# Mutating a nanobody against a hemipteran peptidylprolyl isomerase

The target, a peptidylprolyl isomerase from Hemiptera: MIQVCKLLYHDRIKSNWFNIINYTKKSFHFKSCEFKDFKTTNNIASSKKKTLEGGVIIQDLKVGIGAMAKNGKQVSVYYTGYLKGSNKIFDSITQSNGFQFKLGRGEVIKGWDVGVVGMKVGGKRIITCPPDSAYGSKGSPPNIPPNSTLIFDIEMIGIK

The starting nanobody, numbered sequentially along its chain: EVKLVESGGGLVQPGGSLRLSCAASGSISNFLRMGWYRQTPGKQRDLVADIGHGGMTNYGDSVKGRFTISRDNTKNTVYLQMNSLKPEDTAVYYCYGLTFAGKEYWGQGTQVTVSS

Modelled complex:
């Protein structure tokens, strides 16, 4: 009898950066559990980071379902934005209708127009935007210093 | 074309209150941050308060506890309630907006004078 034990996925959304990484919970070997309990969802081996145009880096934490966000679509997202390094949050919307914009049309920083492409509803992605794909050498002091790299936790909540 | 239009400035006695409003004209609905800076003659503009699209606020140290910023995203309007005004609050107050695309807009400024 082969048991499969699954690492319990303990989802702590914001803390999950570290959770995803930490967990190599030991790859579980034999037994695999029938009692099955599935237990530990394997640590979440972090998904690979991908580097896109403009130096934008994406990392999917959760893949959504359904159609993909493509240039020209109207999308709705939850987001939290913070400064790389200090991790100070400069803005966040995580409730209600979120923030809506038309993808690929320059309504947002380049890092978003590049980095949101391919997400599906329910997906969660981290998007790292170097200054040239964000607010550049000017920034927007005091909240966004000059030459800031920004990190965004993005959740896709709607695609039309 | 987008313009920021301030209102609500004026003359007030120490200890008094004023409420500033700033509305974006045009079709912009996507300011990442809106807020207020002030400038006295011979000095640089200083942050008074700003507020993000999601409601996160920042205040200059000299106004914390006395000023309150708020925002109506459906109208692209930001408000500054100024209580317990002091002569040191006398300045030109400029509305400020940063779009999600990184473009900055400034209003023409409105004078606030606190004097007995």
């Amino acid at each position: 009898m082969i048991q499969v034990c699954k690492l319990l996925y303990h989802d702590r959304i914001k803390s999950n950066w570290f959770n995803i990484i930490n967990y190599t919970k030991k790859s579980f070997h034999f037994k695999s559990c029938e009692f099955k309990d599935f237990k530990t969802t394997n640590n979440i081996a972090s998904s690979k980071k991908k580097t896109l145009e403009g130096g934008v880096i994406i990392q999917d934490l959760k893949v959504g379902i359904g159609a993909m966000a493509k240039n020209g679509k109207q999308v709705s997202v939850y987001y939290t934005g913070y400064l790389k390094g200090s991790n100070k949050i400069f803005d966040s919307i995580t409730q209600s209708n979120g923030f809506q914009f038309k993808l690929g049309r320059g309504e947002v920083i380049k890092g978003w127009d590049v980095g949101v492409v391919g997400m599906k509803v329910g997906g969660k992605r981290i998007i790292t935007c170097p200054p040239d794909s964000a607010y550049g050498s000017k920034g927007s002091p005091p909240n966004i210093p000059p030459n800031s790299t920004l990190i965004f936790d993005i959740e896709m909540i709607g695609i039309k | 074309e987008v313009k920021l239009v301030e209102s609500g400035g004026g003359l007030v006695q120490p200890g008094g209150s004023l409420r500033l409003s700033c509305a974006a004209s045009g079709s912009i609905s996507n300011f990442l941050r809106m807020g207020w800076y002030r400038q006295t003659p011979g000095k640089q503009r200083d942050l008074v308060a700003d507020i993000g699209h999601g409601g996160m606020t920042n205040y200059g140290d000299s106004v914390k506890g006395r000023f309150t910023i708020s925002r109506d995203n459906t109208k692209n309007t930001v408000y500054l309630q100024m209580n317990s005004l002091k002569p040191e609050d006398t300045a030109v107050y400029y509305c400020y907006g940063l779009t999600f695309a990184g473009k900055e807009y400034w209003g023409q400024g409105t004078q606030v004078t606190v004097s007995s």

All structures and binding effects here were computed, and none was checked by experiment.

## L to R at position 98, T to W at position 99

This CDR3 mutant was predicted to bind far more weakly than the starting design, which remained the baseline. L98 had rested against target Y135 and S140, while T99 only grazed Y135. The mutant could not be placed reliably, so added charge and bulk were only suspects.

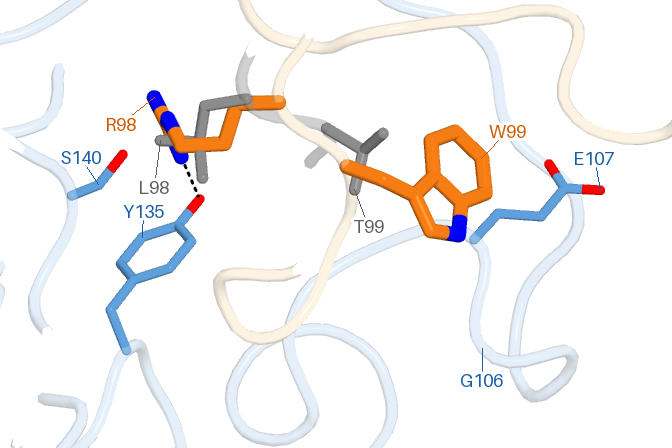
The mutations to R98 and W99 near target Y135 and S140, with old side chains gray, new ones orange and target residues blue. Here and below, any dashes link polar atoms that lie close in one sampled model; the text goes by what most predictions agree on, which may be fewer bonds.

## G to D at position 54, G to N at position 55

Predicted binding was much weaker with D54 and N55 in CDR2. The G54 backbone had hydrogen-bonded to target D91, which G55 brushed. No convincing complex emerged; perhaps the turn needed glycine's flexibility, or D54 repelled the target aspartate.

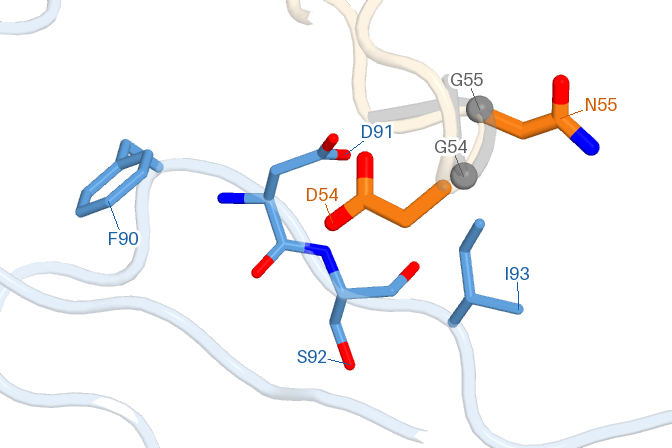
The mutations to D54 and N55, overlaid on the earlier pose beside target F90, D91, S92 and I93.

## S to T at position 29, L to R at position 32

This CDR1 mutant was predicted to bind more tightly and became the baseline. L32 had packed against target D91 and Y135. R32 kept the D91 packing and added a salt bridge to it, plus hydrogen bonds to target Y135 and S140. Binder R33 also gained a salt bridge to D91, although some contacts with target F90 and N143 disappeared.

Position 29 made no persistent contact either way. Arginine's fit to this acidic, polar patch was the likelier explanation, though the mutations were not separated.

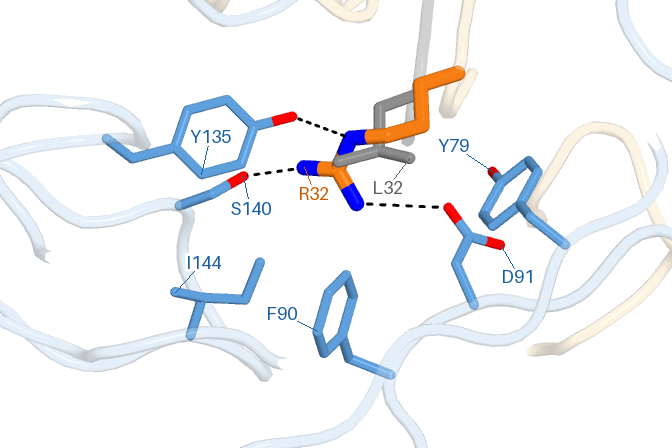
The mutation to R32 among target D91, Y135 and S140.

## G to L at position 52

With L52 in CDR2, the nanobody was predicted to bind far more weakly. G52 had only skimmed target D91. Leucine may have crowded the loop in this baseline, but there was no dependable pose to confirm it.

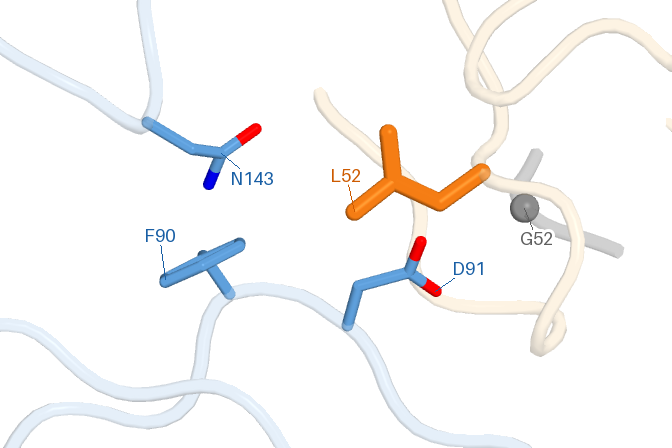
The mutation to L52 near target F90, D91 and N143.

## R to K at position 32, F to L at position 100

Predicted binding was essentially unchanged, and the baseline stood. K32 lost arginine's salt bridge and hydrogen bonds, whereas L100 in CDR3 preserved the packing against target Y79, F99, V108 and W112. The nanobody shifted, bringing its T29 against target Q100, F101 and E107, which may have offset the losses.

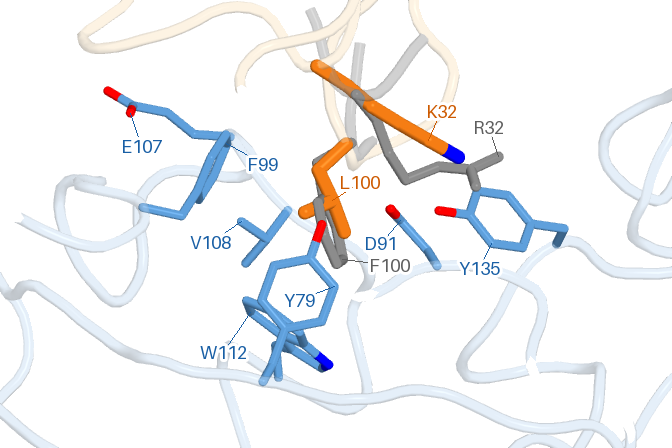
The mutations to K32 and L100 with target Y79, D91, F99 and V108.

## R to G at position 32, F to L at position 100

This pair was predicted to bind much more weakly and gave no trustworthy pose. It differed from the preceding mutant only in having glycine instead of lysine, suggesting that a long, positive side chain near target D91 mattered, at least alongside L100.

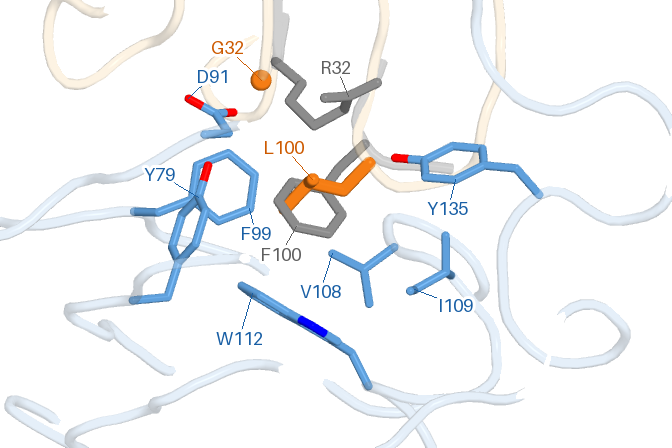
The mutations to G32 and L100 with target D91, F99 and Y135.

## G to L at position 102

Leucine at this CDR3 position made predicted binding far weaker. G102 had made only glancing contact with target Y135, which did not explain the loss. The mutant lacked a reliable pose, possibly because the loop had little room for a side chain.

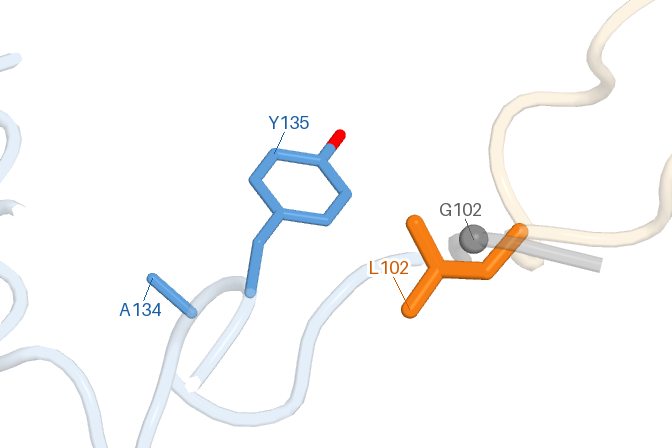
The mutation to L102 beside target A134 and Y135.

## R to N at position 32

The N32 mutant was predicted to bind far more weakly, and no credible complex was found. Asparagine is neutral and shorter than arginine, so it probably could not replace a network spanning target D91, Y135 and S140.

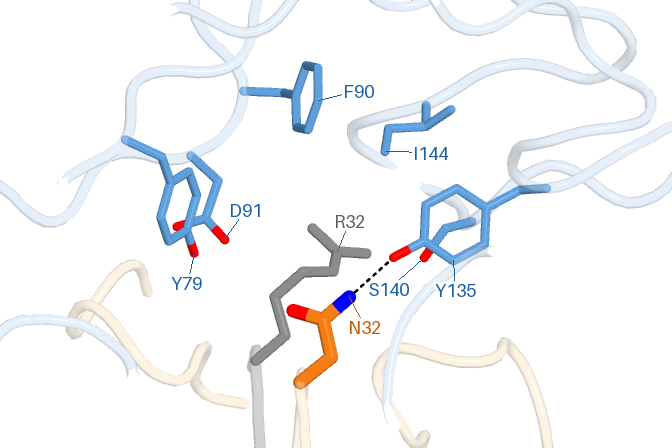
The mutation to N32 near target D91, Y135 and S140.

## F to Y at position 100

Tighter binding was predicted for Y100, which joined the baseline. Like phenylalanine, it packed against target Y79, F99 and V108, though no longer W112. It added a hydrogen bond to target Y79, and the backbones of binder Y100 and A101 paired with target I109 and E107, respectively. Tyrosine seemed to suit a hydrophobic pocket that also offered a polar partner.

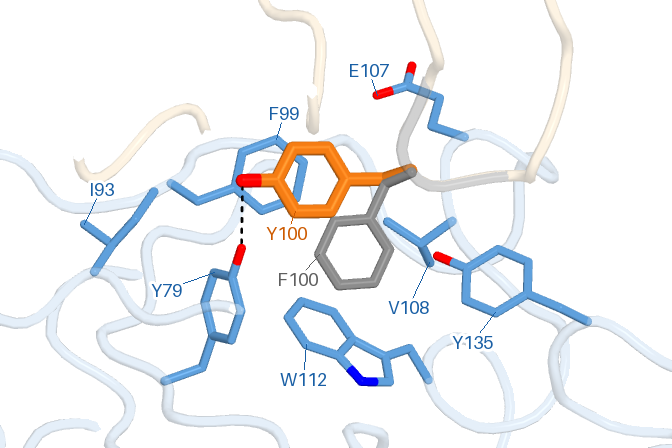
The mutation to Y100 among target Y79, F99, E107 and V108.

## G to R at position 54

The R54 mutant was expected to bind much more weakly. In this baseline, G54 lightly touched target S92 and I93. With no secure pose for the mutant, crowding or a strained CDR2 turn remained a guess.

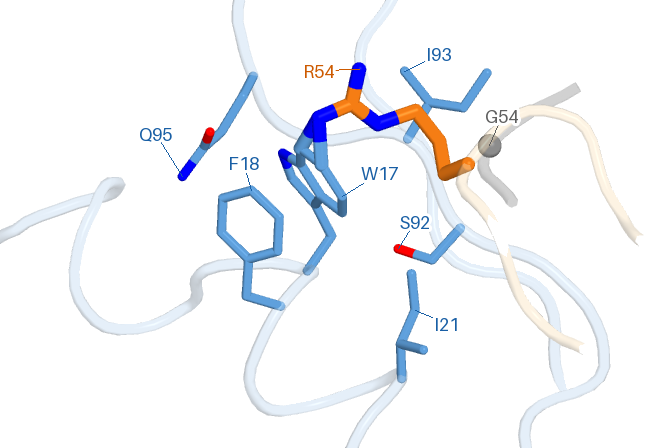
The mutation to R54 near target W17, F18, S92 and I93.

## Y to N at position 100

Asparagine here was predicted to bind more weakly. It still contacted target F99, V108, I109 and Y135, but lost both the packing and the hydrogen bond with target Y79. The small amide probably filled the pocket less well than the ring.

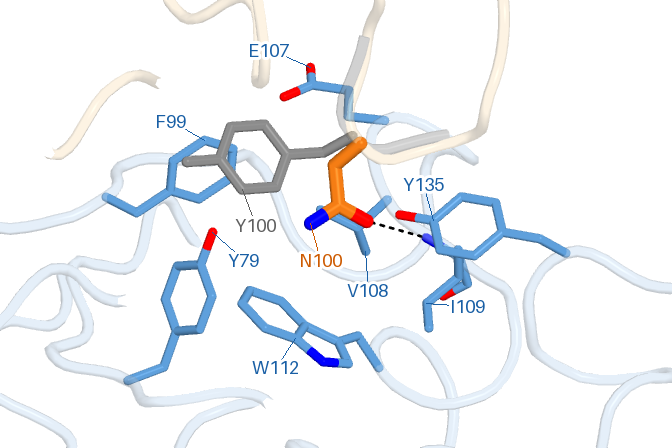
The mutation to N100 among target Y79, F99, V108 and I109.

## L to Q at position 98

The Q98 mutant was predicted to bind more tightly and was carried forward. By this stage L98 scarcely reached target S140, whereas glutamine hydrogen-bonded to it. An amide apparently suited this loop serine better than a hydrocarbon did, even though binder R32 lost its packing against target Y135.

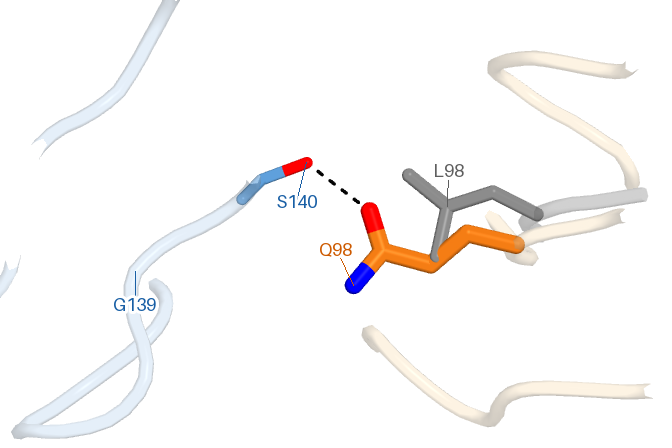
The mutation to Q98 beside target G139 and S140.

## G to T at position 54, A to I at position 101

Far weaker binding was predicted for this pair, which could not be positioned with confidence. G54 had lain beside target S92 and I93, and A101 against target V108. Either branched replacement might have been too bulky.

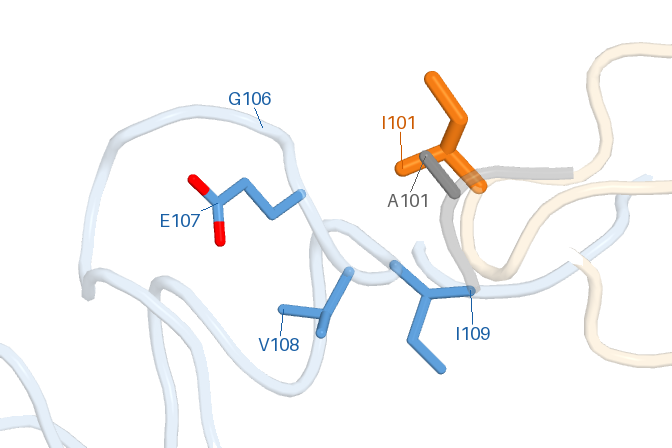
The mutation to I101 near target E107, V108 and I109.

## R to M at position 33, Y to W at position 100

Together, M33 and W100 were predicted to bind far more weakly, a result the contacts hardly explained. W100 retained tyrosine's hydrogen bonds while trading packing against target Y79 for I93, and R33 had only brushed target F90 and N143. The lost charge or the larger ring could have been responsible.

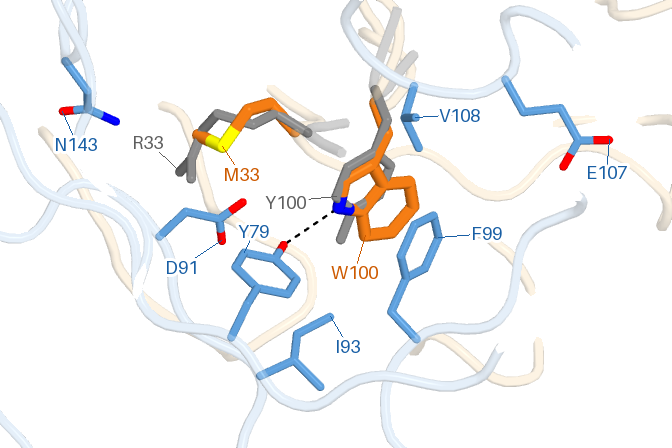
The mutations to M33 and W100 with target Y79, I93 and N143.

## G to F at position 54, Y to I at position 100

This mutant was predicted to bind much more weakly and had no well-defined pose. Isoleucine could not supply tyrosine's side-chain hydrogen bond to target Y79, but every earlier mutant replacing G54 had also fared badly, so neither mutation could be singled out.

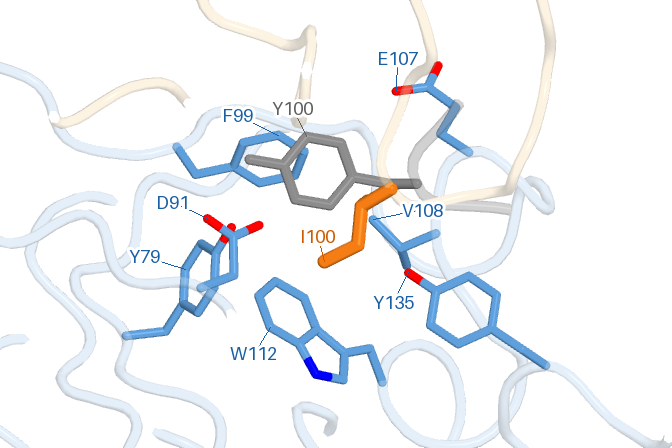
The mutation to I100 among target Y79, F99 and V108.

## G to L at position 52, H to R at position 53

This CDR2 pair was predicted to bind more tightly and became the baseline. L52 packed against target D91, where glycine had made no lasting contact, and R53 lay against target I93 and F99 as histidine had. Binder R33 gained a hydrogen bond to the target P141 backbone, while binder M56 lost its packing against target I89 and D91.

L52 alone had been strongly disfavored earlier. R53 may have helped accommodate it, but the baseline had also acquired Y100 and Q98, so the cause of the reversal remained open.

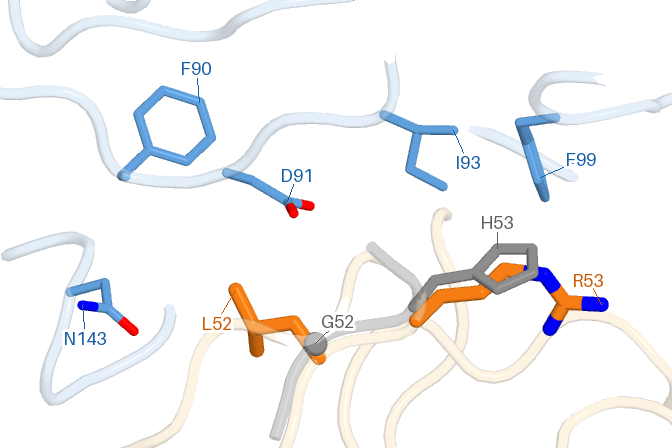
The mutations to L52 and R53 beside target D91, I93 and F99.

## The final design and what the target favored

The best design carried T29, R32, L52, R53, Q98 and Y100, and was predicted to bind far more tightly than the start, with a confidently modeled interface.

Its sequence: EVKLVESGGGLVQPGGSLRLSCAASGSITNFRRMGWYRQTPGKQRDLVADILRGGMTNYGDSVKGRFTISRDNTKNTVYLQMNSLKPEDTAVYYCYGQTYAGKEYWGQGTQVTVSS

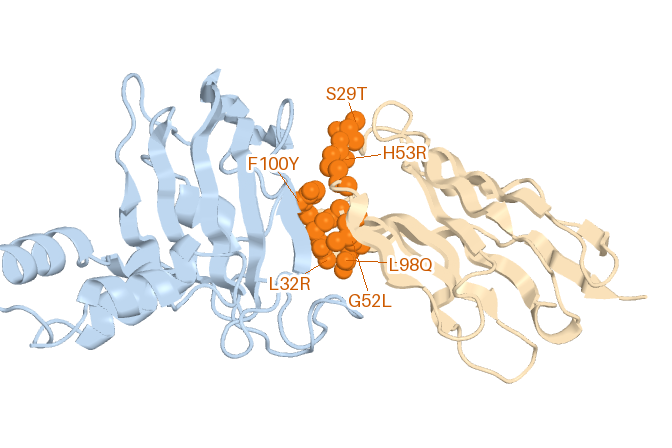
The final complex, with the target pale blue, the binder pale orange and mutated side chains as orange spheres.

The predictions favored two main anchors: arginine at binder position 32, joining target D91, Y135 and S140, and tyrosine at position 100, packing among target Y79, F99 and V108 while hydrogen-bonding to Y79. They also favored a neutral hydrogen-bonding side chain at 98 for target S140, and L52 together with R53 against the target's strand residues D91, I93 and F99.

They disfavored short side chains at binder position 32, asparagine at 100, leucine at 102 and every mutant that replaced G54. Lysine at 32 with leucine at 100 merely broke even, and leucine at 52 was favored only in its later sequence context.